The target was the DUF5680 domain-containing protein: MEKKTLLEFIANAHKHTYAAPKEVRKQHRCEVPILEGHKDYEFVEEDLSYHDSYAGSQWAPGREVVFFQGNPIWCMAYQGQHNAKYDDAFFQEQAFPFLKKALTNFDRSMPFRGPKEFSDGDFKYTFEMDGDYDYFKGQERILYKGESVFFQDVMGSLIK

The starting nanobody, numbered sequentially along its chain, was: QVQLVESGGGLVQPGRSLRLSCAASGYIFGTLSFAWYRQAPGKQRELVASINILGGTKYADSVKGRFTISRDNGKNTVYLQMNSLKPEDTAVYYCNVKPGAYWGQGTQVTVSS

Computed backbone of the complex, before any changes:
């Protein structure tokens, strides 16, 4: 699988799932998750398919996998946390809308989360990454007035 | 490309059974969830049943206990066994890979006395 083709597919999958508007994201929600208590999302384009599964909300570990012709070829695991000082209304009304804006400004050469930096008003988004699409780890973070309100660790790899 | 072809529809009397099949082409069958939807004249398309990659299922309340969705990964086929059919089940039935927005052409089921 060419790197460019894989990265373009990953970006498209994200645009239809966690980075999508709510109405689009619902169209990709699985009615029956693989594991009890999980939320699962799928996306398909030709011979490539994508499956994302996570549980929780404030602390929501999960994993996404890309398949080519039925075989798993790439995955990214993630886990993140909300700052407990901030309530659900803050996240739903302010932090998550900001996150969606940041995620739509992603770098096409590393479409795994958002851009290296993005700011809007009192909010700042960062994504630091070590490695490349074939083996990497990274962390995204949202700051509000300089205070961290959300972070998520990621790790990803080709599957051989 | 993914192609979905439904078959098994027809005209039946109330109380009878039908088995719908959805044949899928391509390599991705085993990695995707499938669903059956139906659309009656003048109504919106509604979910009937869904099945995940491990065989977990979900049903609309109106068909629970009467319909069974299943899959055979060896044959790349999804089935809908429809028992105790009622006139209200009359509709075009569509097989769907929801995440990819792939739909079959539909198969007509008519339940009439």
């Amino acid at each position: 699988m060419e790197k460019k083709t894989l990265l373009e597919f990953i970006a498209n999958a994200h645009k239809h799932t966690y980075a999508a508007p709510k109405e689009v994201r619902k169209q990709h929600r699985c009615e029956v998750p693989i594991l009890e208590g999980h939320k699962d999302y799928e996306f398909v384009e030709e011979d490539l398919s994508y499956h994302d599964s996570y549980a929780g909300s404030q602390w929501a570990p999960g994993r996404e996998v890309v398949f080519f012709q039925g075989n798993p070829i790439w995955c990214m695991a993630y886990q993140g946390q909300h700052n407990a000082k901030y309530d659900d209304a803050f996240f739903q009304e302010q932090a998550f809308p900001f996150l969606k804006k940041a995620l739509t400004n992603f770098d096409r050469s590393m479409p795994f989360r958002g851009p290296k930096e993005f700011s809007d008003g009192d909010f700042k988004y960062t994504f630091e990454m070590d490695g490349d699409y074939d083996y990497f780890k990274g962390q995204e973070r949202i700051l509000y007035k300089g205070e961290s309100v959300f972070f998520q660790d990621v790790m990803g790899s080709l599957i051989k | 490309q993914v192609q979905l072809v439904e078959s098994g529809g027809g005209l039946v009397q109330p109380g009878r059974s039908l088995r719908l099949s959805c044949a899928a082409s391509g390599y991705i069958f085993g990695t995707l969830s499938f669903a059956w939807y139906r659309q009656a004249p003048g109504k919106q398309r509604e979910l009937v049943a869904s099945i995940n990659i491990l065989g977990g299922t979900k049903y609309a309340d109106s068909v629970k206990g009467r319909f069974t969705i299943s899959r055979d990964n060896g044959k790349n086929t999804v089935y809908l066994q429809m028992n105790s059919l009622k006139p209200e089940d009359t509709a075009v039935y569509y097989c769907n890979v929801k995440p990819g927005a792939y739909w079959g052409q539909g198969t007509q089921v008519t339940v009439s006395s």

Every structure and binding outcome described here was computed, and none was measured.

The first variant, N52M/Y102W, was predicted to have far lower affinity than the starting design, which served as the baseline. In the binder's CDR2, Asn52 had hydrogen-bonded to the target backbone at Val32 and Pro33, while Tyr102 in CDR3 had rested against target Val44. The variant could not be placed reliably on the target. Methionine lacks asparagine's amide, a plausible cause, although the two mutations were not separated.

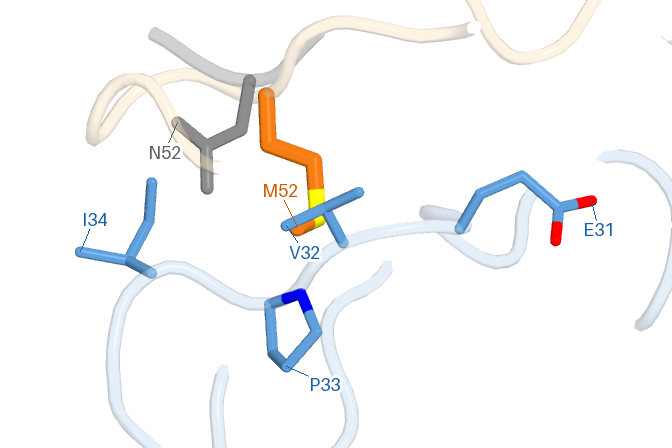
N52M overlaid on the baseline pose, with the old side chain gray, the new one orange, and target Glu31, Val32, Pro33 and Ile34 blue. In every panel, a dashed line is a polar contact in that particular model; the text counts only contacts that most of the models share.

Versus the baseline, S50K/N52I was also expected to bind far worse. The binder's Ser50 in CDR2 had lain against target Glu31, where a lysine might seem a good electrostatic partner. Isoleucine, however, could not reproduce the side-chain hydrogen bonds of binder Asn52, and no dependable binding geometry emerged.

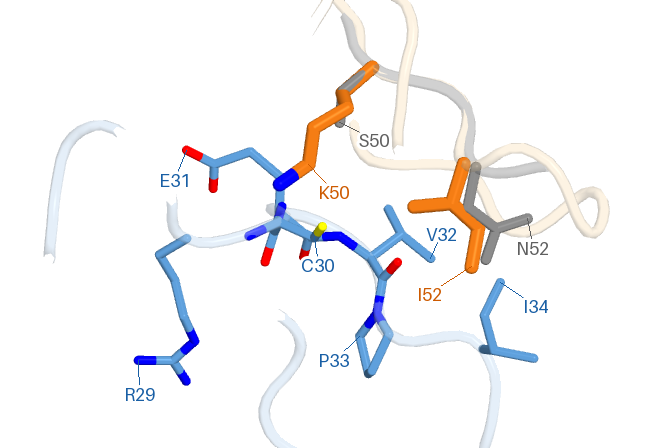
S50K/N52I overlaid on the baseline pose, beside target residues Arg29 through Ile34.

When T57V/P99G was introduced, predicted binding improved greatly, and the variant became the baseline. Binder position 57 in CDR2 only grazed target Val32 before and after. In CDR3, Pro99 had leaned on target Glu42, whereas Gly99 hydrogen-bonded through its backbone to target His28 and to the backbone of target Val44. Proline has no backbone NH and restricts the chain, so glycine may have supplied both a donor and the freedom to align it.

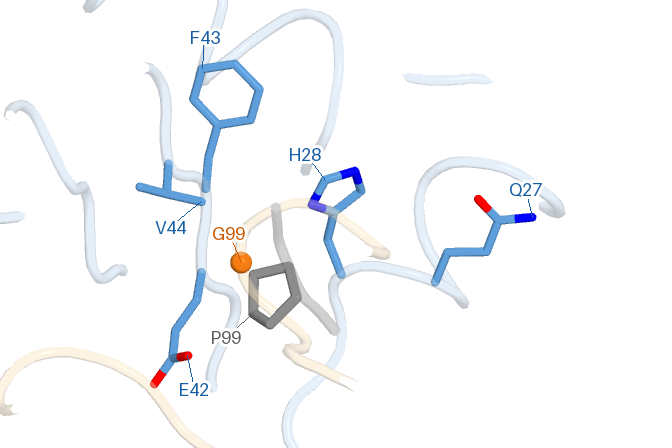
P99G with target Gln27, His28, Glu42, Phe43 and Val44.

The T31M variant's modelled binding underperformed the new baseline. Methionine at this CDR1 position kept threonine's contacts with target Phe67 and Gly70 but lost its hydrogen bond to target Ser49, and binder Tyr102 parted from target Val44. The site appeared to favor a small hydroxyl-bearing residue over a longer nonpolar one.

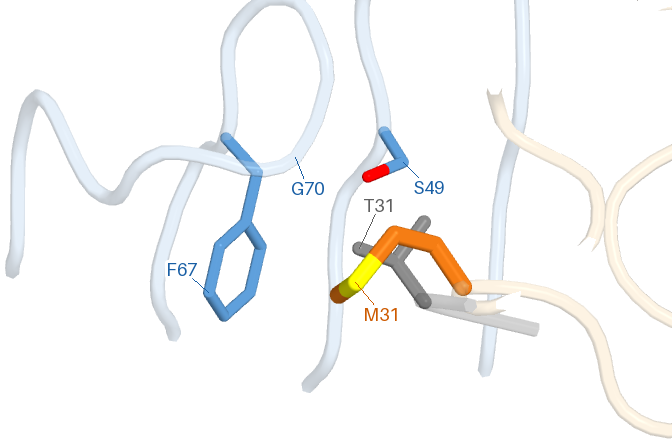
T31M with target Ser49, Phe67 and Gly70.

N52R, compared with the baseline, was predicted to reduce affinity sharply. This single mutation was enough to leave the binder without a credible placement. Its compact Asn52 had nestled against target Val32 and Ile34 while bonding to the adjacent backbone. Arginine also donates hydrogen bonds, but was probably too long to do so there.

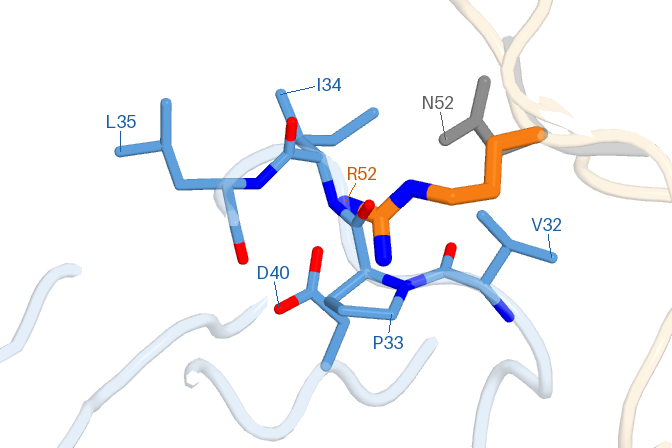
N52R overlaid on the baseline pose, near target Val32, Pro33, Ile34, Leu35 and Asp40.

Against the baseline, I28R/K98R was computed to bind far worse. In CDR1, Ile28 had contacted target Val44 and Asp47, but Arg28 lay against target Gln69 instead, while binder Tyr27 gained contacts with target Asp47, Leu48 and Ser49. In CDR3, Arg98 retained lysine's salt bridge to target Glu31 and added hydrogen bonds to the target backbone at Lys26 and Arg29, but lost the close packing with Glu31. The new contacts apparently did not compensate for those surrendered.

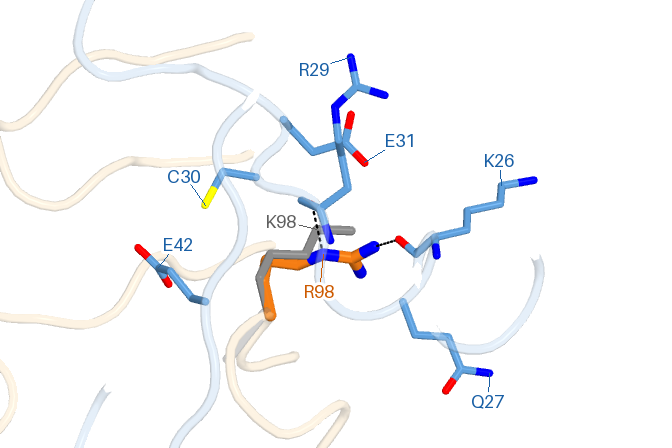
K98R with target Lys26, Gln27, Arg29, Glu31 and Glu42.

With G30S/I53M introduced, predicted binding improved, and both mutations were carried forward. Position 30 in CDR1 had no persistent target contact as either residue, and Met53 in CDR2 met target Ile34 as isoleucine had. The contacts did not explain the gain.

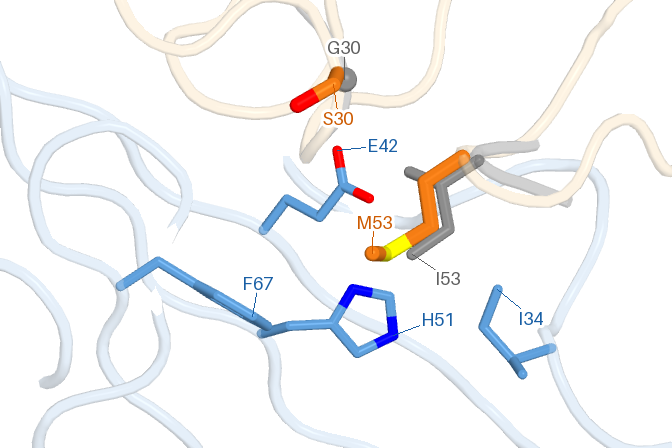
G30S/I53M with target Ile34, Glu42, His51 and Phe67.

The T31F/K98T variant's computed binding fell far short of the baseline. No reliable complex was obtained, so the cause could only be inferred. Phenylalanine lacked the hydroxyl with which binder Thr31 had bonded to target Ser49, and threonine lacked the charge with which binder Lys98 had paired with target Glu31.

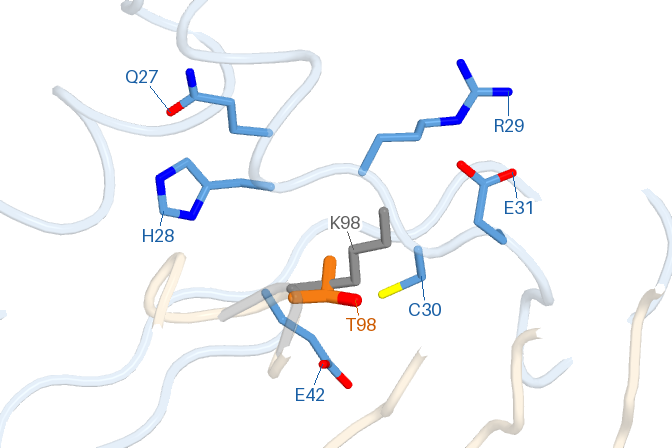
K98T with target residues Gln27 through Glu31, and Glu42.

L32A/S33G was predicted to lower affinity greatly relative to the baseline. Shortening Leu32 in CDR1 removed its hydrophobic contact with target Val44. Next to it, Gly33 kept a backbone hydrogen bond to target Glu42 but lost the one made by serine's hydroxyl. In the framework, Val2 left target Val44 and Tyr37 lost a hydrogen bond to target Glu31. A new bond from binder Tyr102 to the backbone of target Glu46 seemed insufficient to offset these losses.

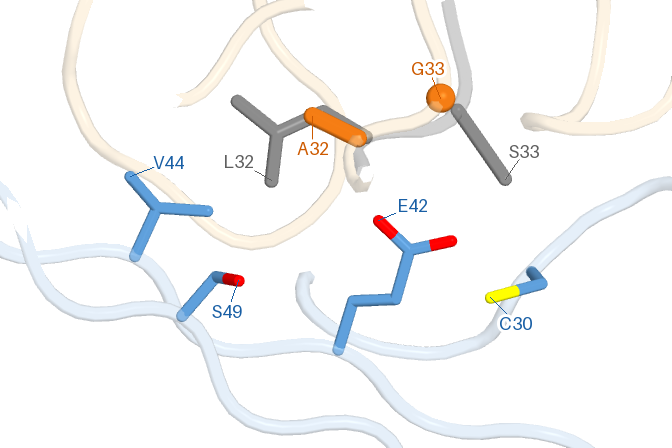
L32A/S33G with target Cys30, Glu42, Val44 and Ser49.

Versus the baseline, the CDR2 variant L54M/G56D was expected to bind worse. Binder Met54 preserved leucine's contact with target Ile34, Asp56 merely brushed target Val32, Pro33 and Ile34, and binder Lys58 gained contact with target Val32. The contacts gave no clear explanation, though a carboxylate beside this nonpolar patch may have been unfavorable.

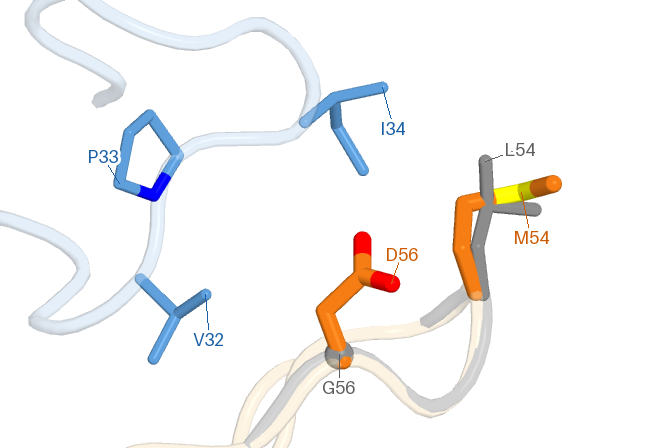
L54M/G56D with target Val32, Pro33 and Ile34.

When T31I/L54F was introduced, modelled binding declined steeply. Binder Ile31 still touched target Phe67 but lost threonine's contact with target Gly70 and its hydrogen bond to Ser49. Binder Phe54 remained against target Ile34, while framework Val2 disengaged from target Val44. The missing hydroxyl echoed T31M, although the bulkier residue at 54 could have contributed.

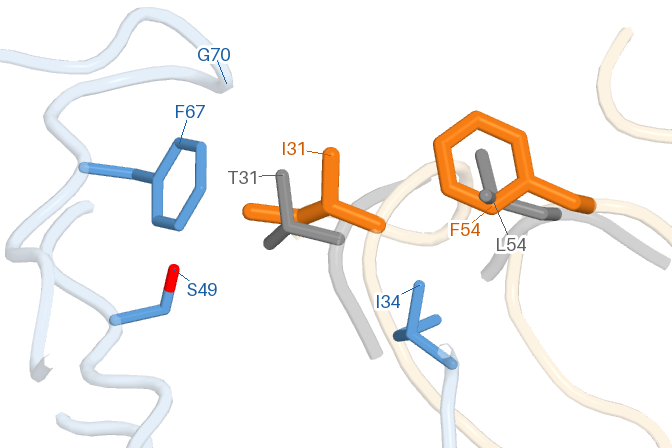
T31I/L54F with target Ile34, Ser49, Phe67 and Gly70.

The I28T variant's predicted binding outperformed the baseline, which it then replaced. Threonine kept isoleucine's contacts with target Val44 and Asp47 and added one with target Ser49. Branched like isoleucine but smaller and more polar, it plausibly suited a surface that mixed nonpolar and polar groups, even without a new hydrogen bond.

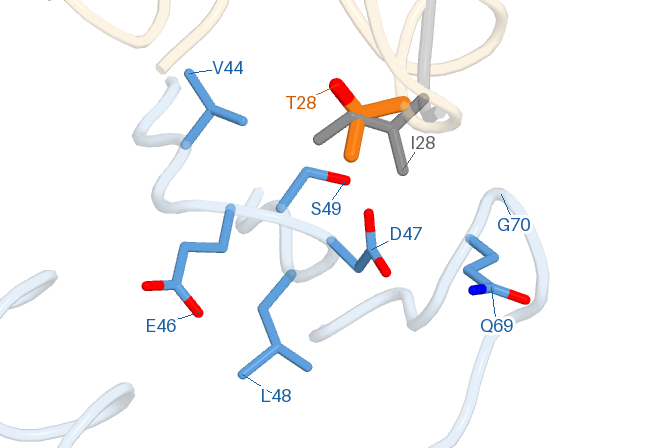
I28T with target Val44, Asp47, Ser49 and their neighbors.

G56Y/K98G, compared with this baseline, was predicted to reduce affinity severely. Binder Tyr56 only skimmed the target from Val32 to Ile34. Binder Gly98 kept the backbone hydrogen bond to target His28 but lost the packing and salt bridge with target Glu31. Despite some added contacts elsewhere, binder Gly99 also lost its backbone bond to target Val44, and Asn52 its contact with target Ile34. Consecutive glycines may have left CDR3 too flexible.

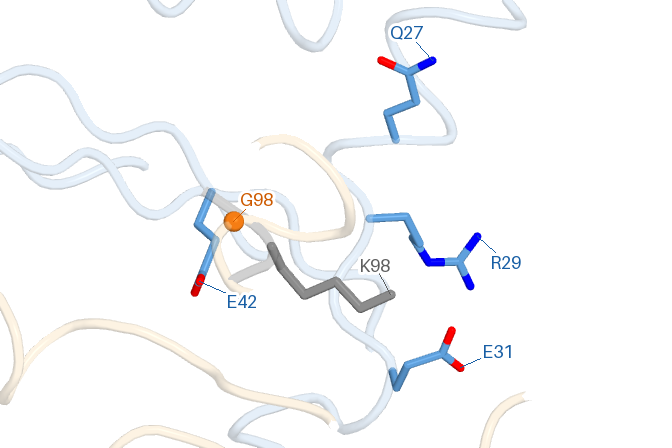
K98G with target Gln27, Arg29, Glu31 and Glu42.

Relative to the baseline, L32V/G99E was computed to bind far worse. Binder Val32 still reached target Val44. Binder Glu99 pressed against target His28 and Phe43 but forfeited glycine's backbone hydrogen bonds. Binder Lys98 also lost its bond to target His28, and Val2 its contact with target Val44. As with proline earlier, a side chain at 99 seemed to hinder backbone pairing, though its effect was not isolated here.

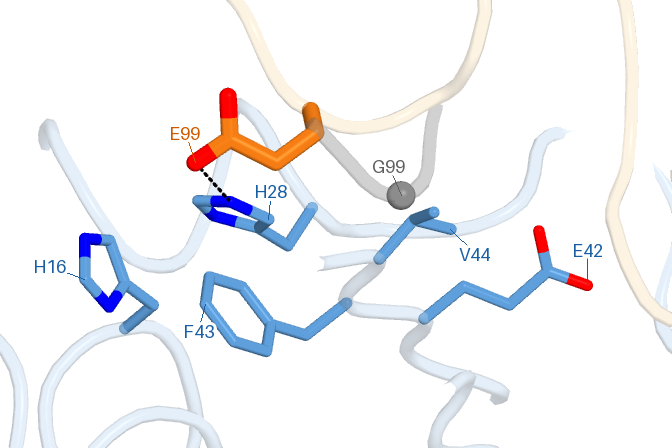
G99E with target His16, His28, Glu42, Phe43 and Val44.

When V57T restored the original residue, predicted binding held about steady, and the baseline kept Val57. Either side chain made only glancing contact with target Val32. This indifference suggested that P99G had supplied most of the earlier gain from T57V/P99G.

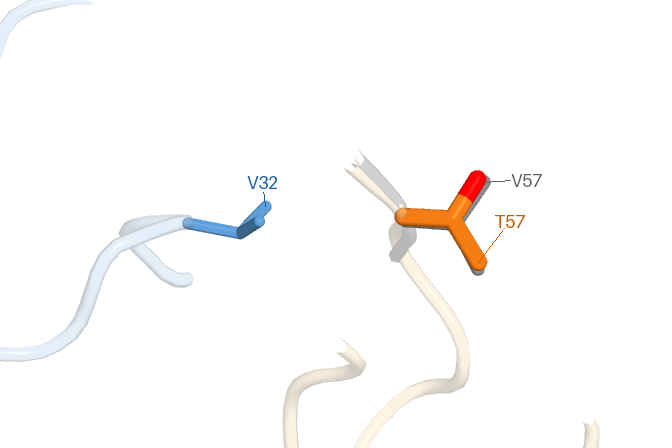
V57T with target Val32.

The N52Y/M53Y variant's modelled binding lagged far behind the baseline. Two large rings replaced the binder's backbone-binding Asn52 and the flexible Met53 that had lain against target Ile34, and no trustworthy arrangement was found. Every variant that replaced Asn52 had ended this way.

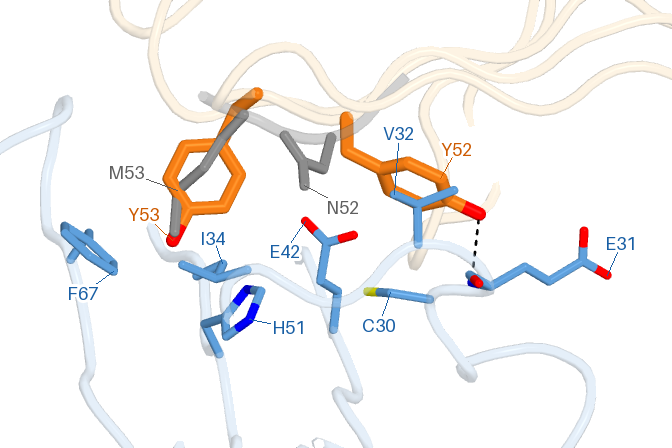
N52Y/M53Y with target Val32, Ile34, Glu42, His51 and Phe67.

K98A was predicted to weaken affinity compared with the baseline. Alanine made only marginal contacts, losing lysine's packing and salt bridge with target Glu31 and the backbone hydrogen bond to target His28, although binder Tyr102 regained contact with target Val44. As a lone mutation, it supported the value of a long, positively charged side chain at 98.

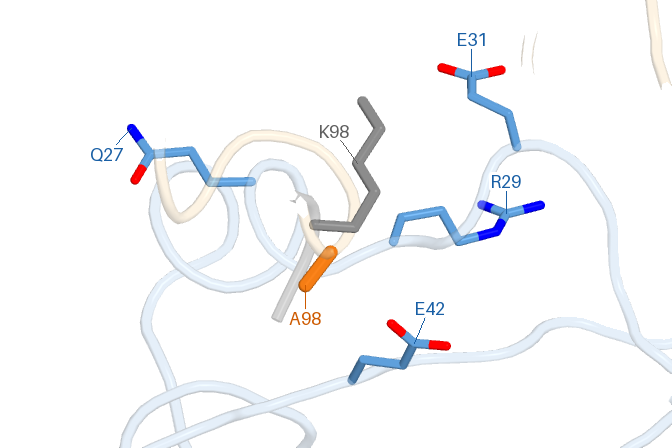
K98A with target Gln27, Arg29, Glu31 and Glu42.

The best design overall carried I28T/G30S/I53M/T57V/P99G. Its interface was modelled with confidence, and it was predicted to bind far better than the starting nanobody. Its sequence was: QVQLVESGGGLVQPGRSLRLSCAASGYTFSTLSFAWYRQAPGKQRELVASINMLGGVKYADSVKGRFTISRDNGKNTVYLQMNSLKPEDTAVYYCNVKGGAYWGQGTQVTVSS

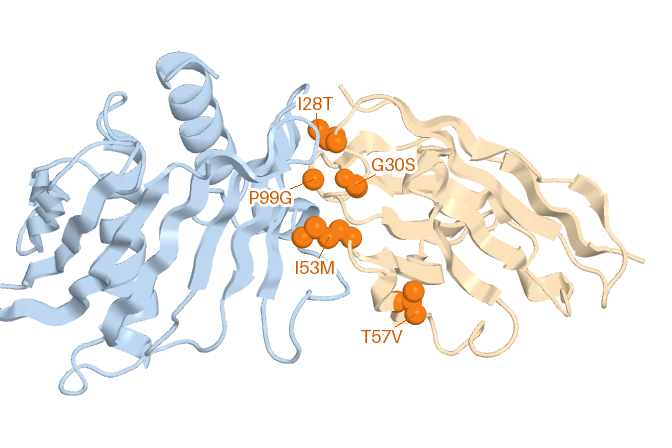
The final complex, with the target pale blue, the binder pale orange and the side chains that differ from the start as orange spheres.

Taken together, the predictions favored a binder that satisfied the target's exposed backbone and nearby polar groups with closely fitting residues. In CDR2, this meant Asn52 bonded to the backbone of target Val32 and Pro33, with nonpolar Met53 and Leu54 against target Ile34. In CDR3, it meant Lys98 paired with target Glu31 and Gly99 free to bond with target His28 and Val44. In CDR1, small hydroxyl-bearing residues were favored, Thr28 and Thr31 around target Ser49 and Ser33 at target Glu42, with Leu32 covering target Val44. Binder position 57 accepted either valine or threonine.

The predictions argued most directly against replacing the binder's Asn52, removing the hydroxyl at 31 or truncating Lys98. On the less certain evidence of paired mutations, they also disfavored a side chain at 99, trimming 32 and 33, arginines at 28 and 98, and changes at 54 combined with an acidic residue at 56 or a nonpolar one at 31.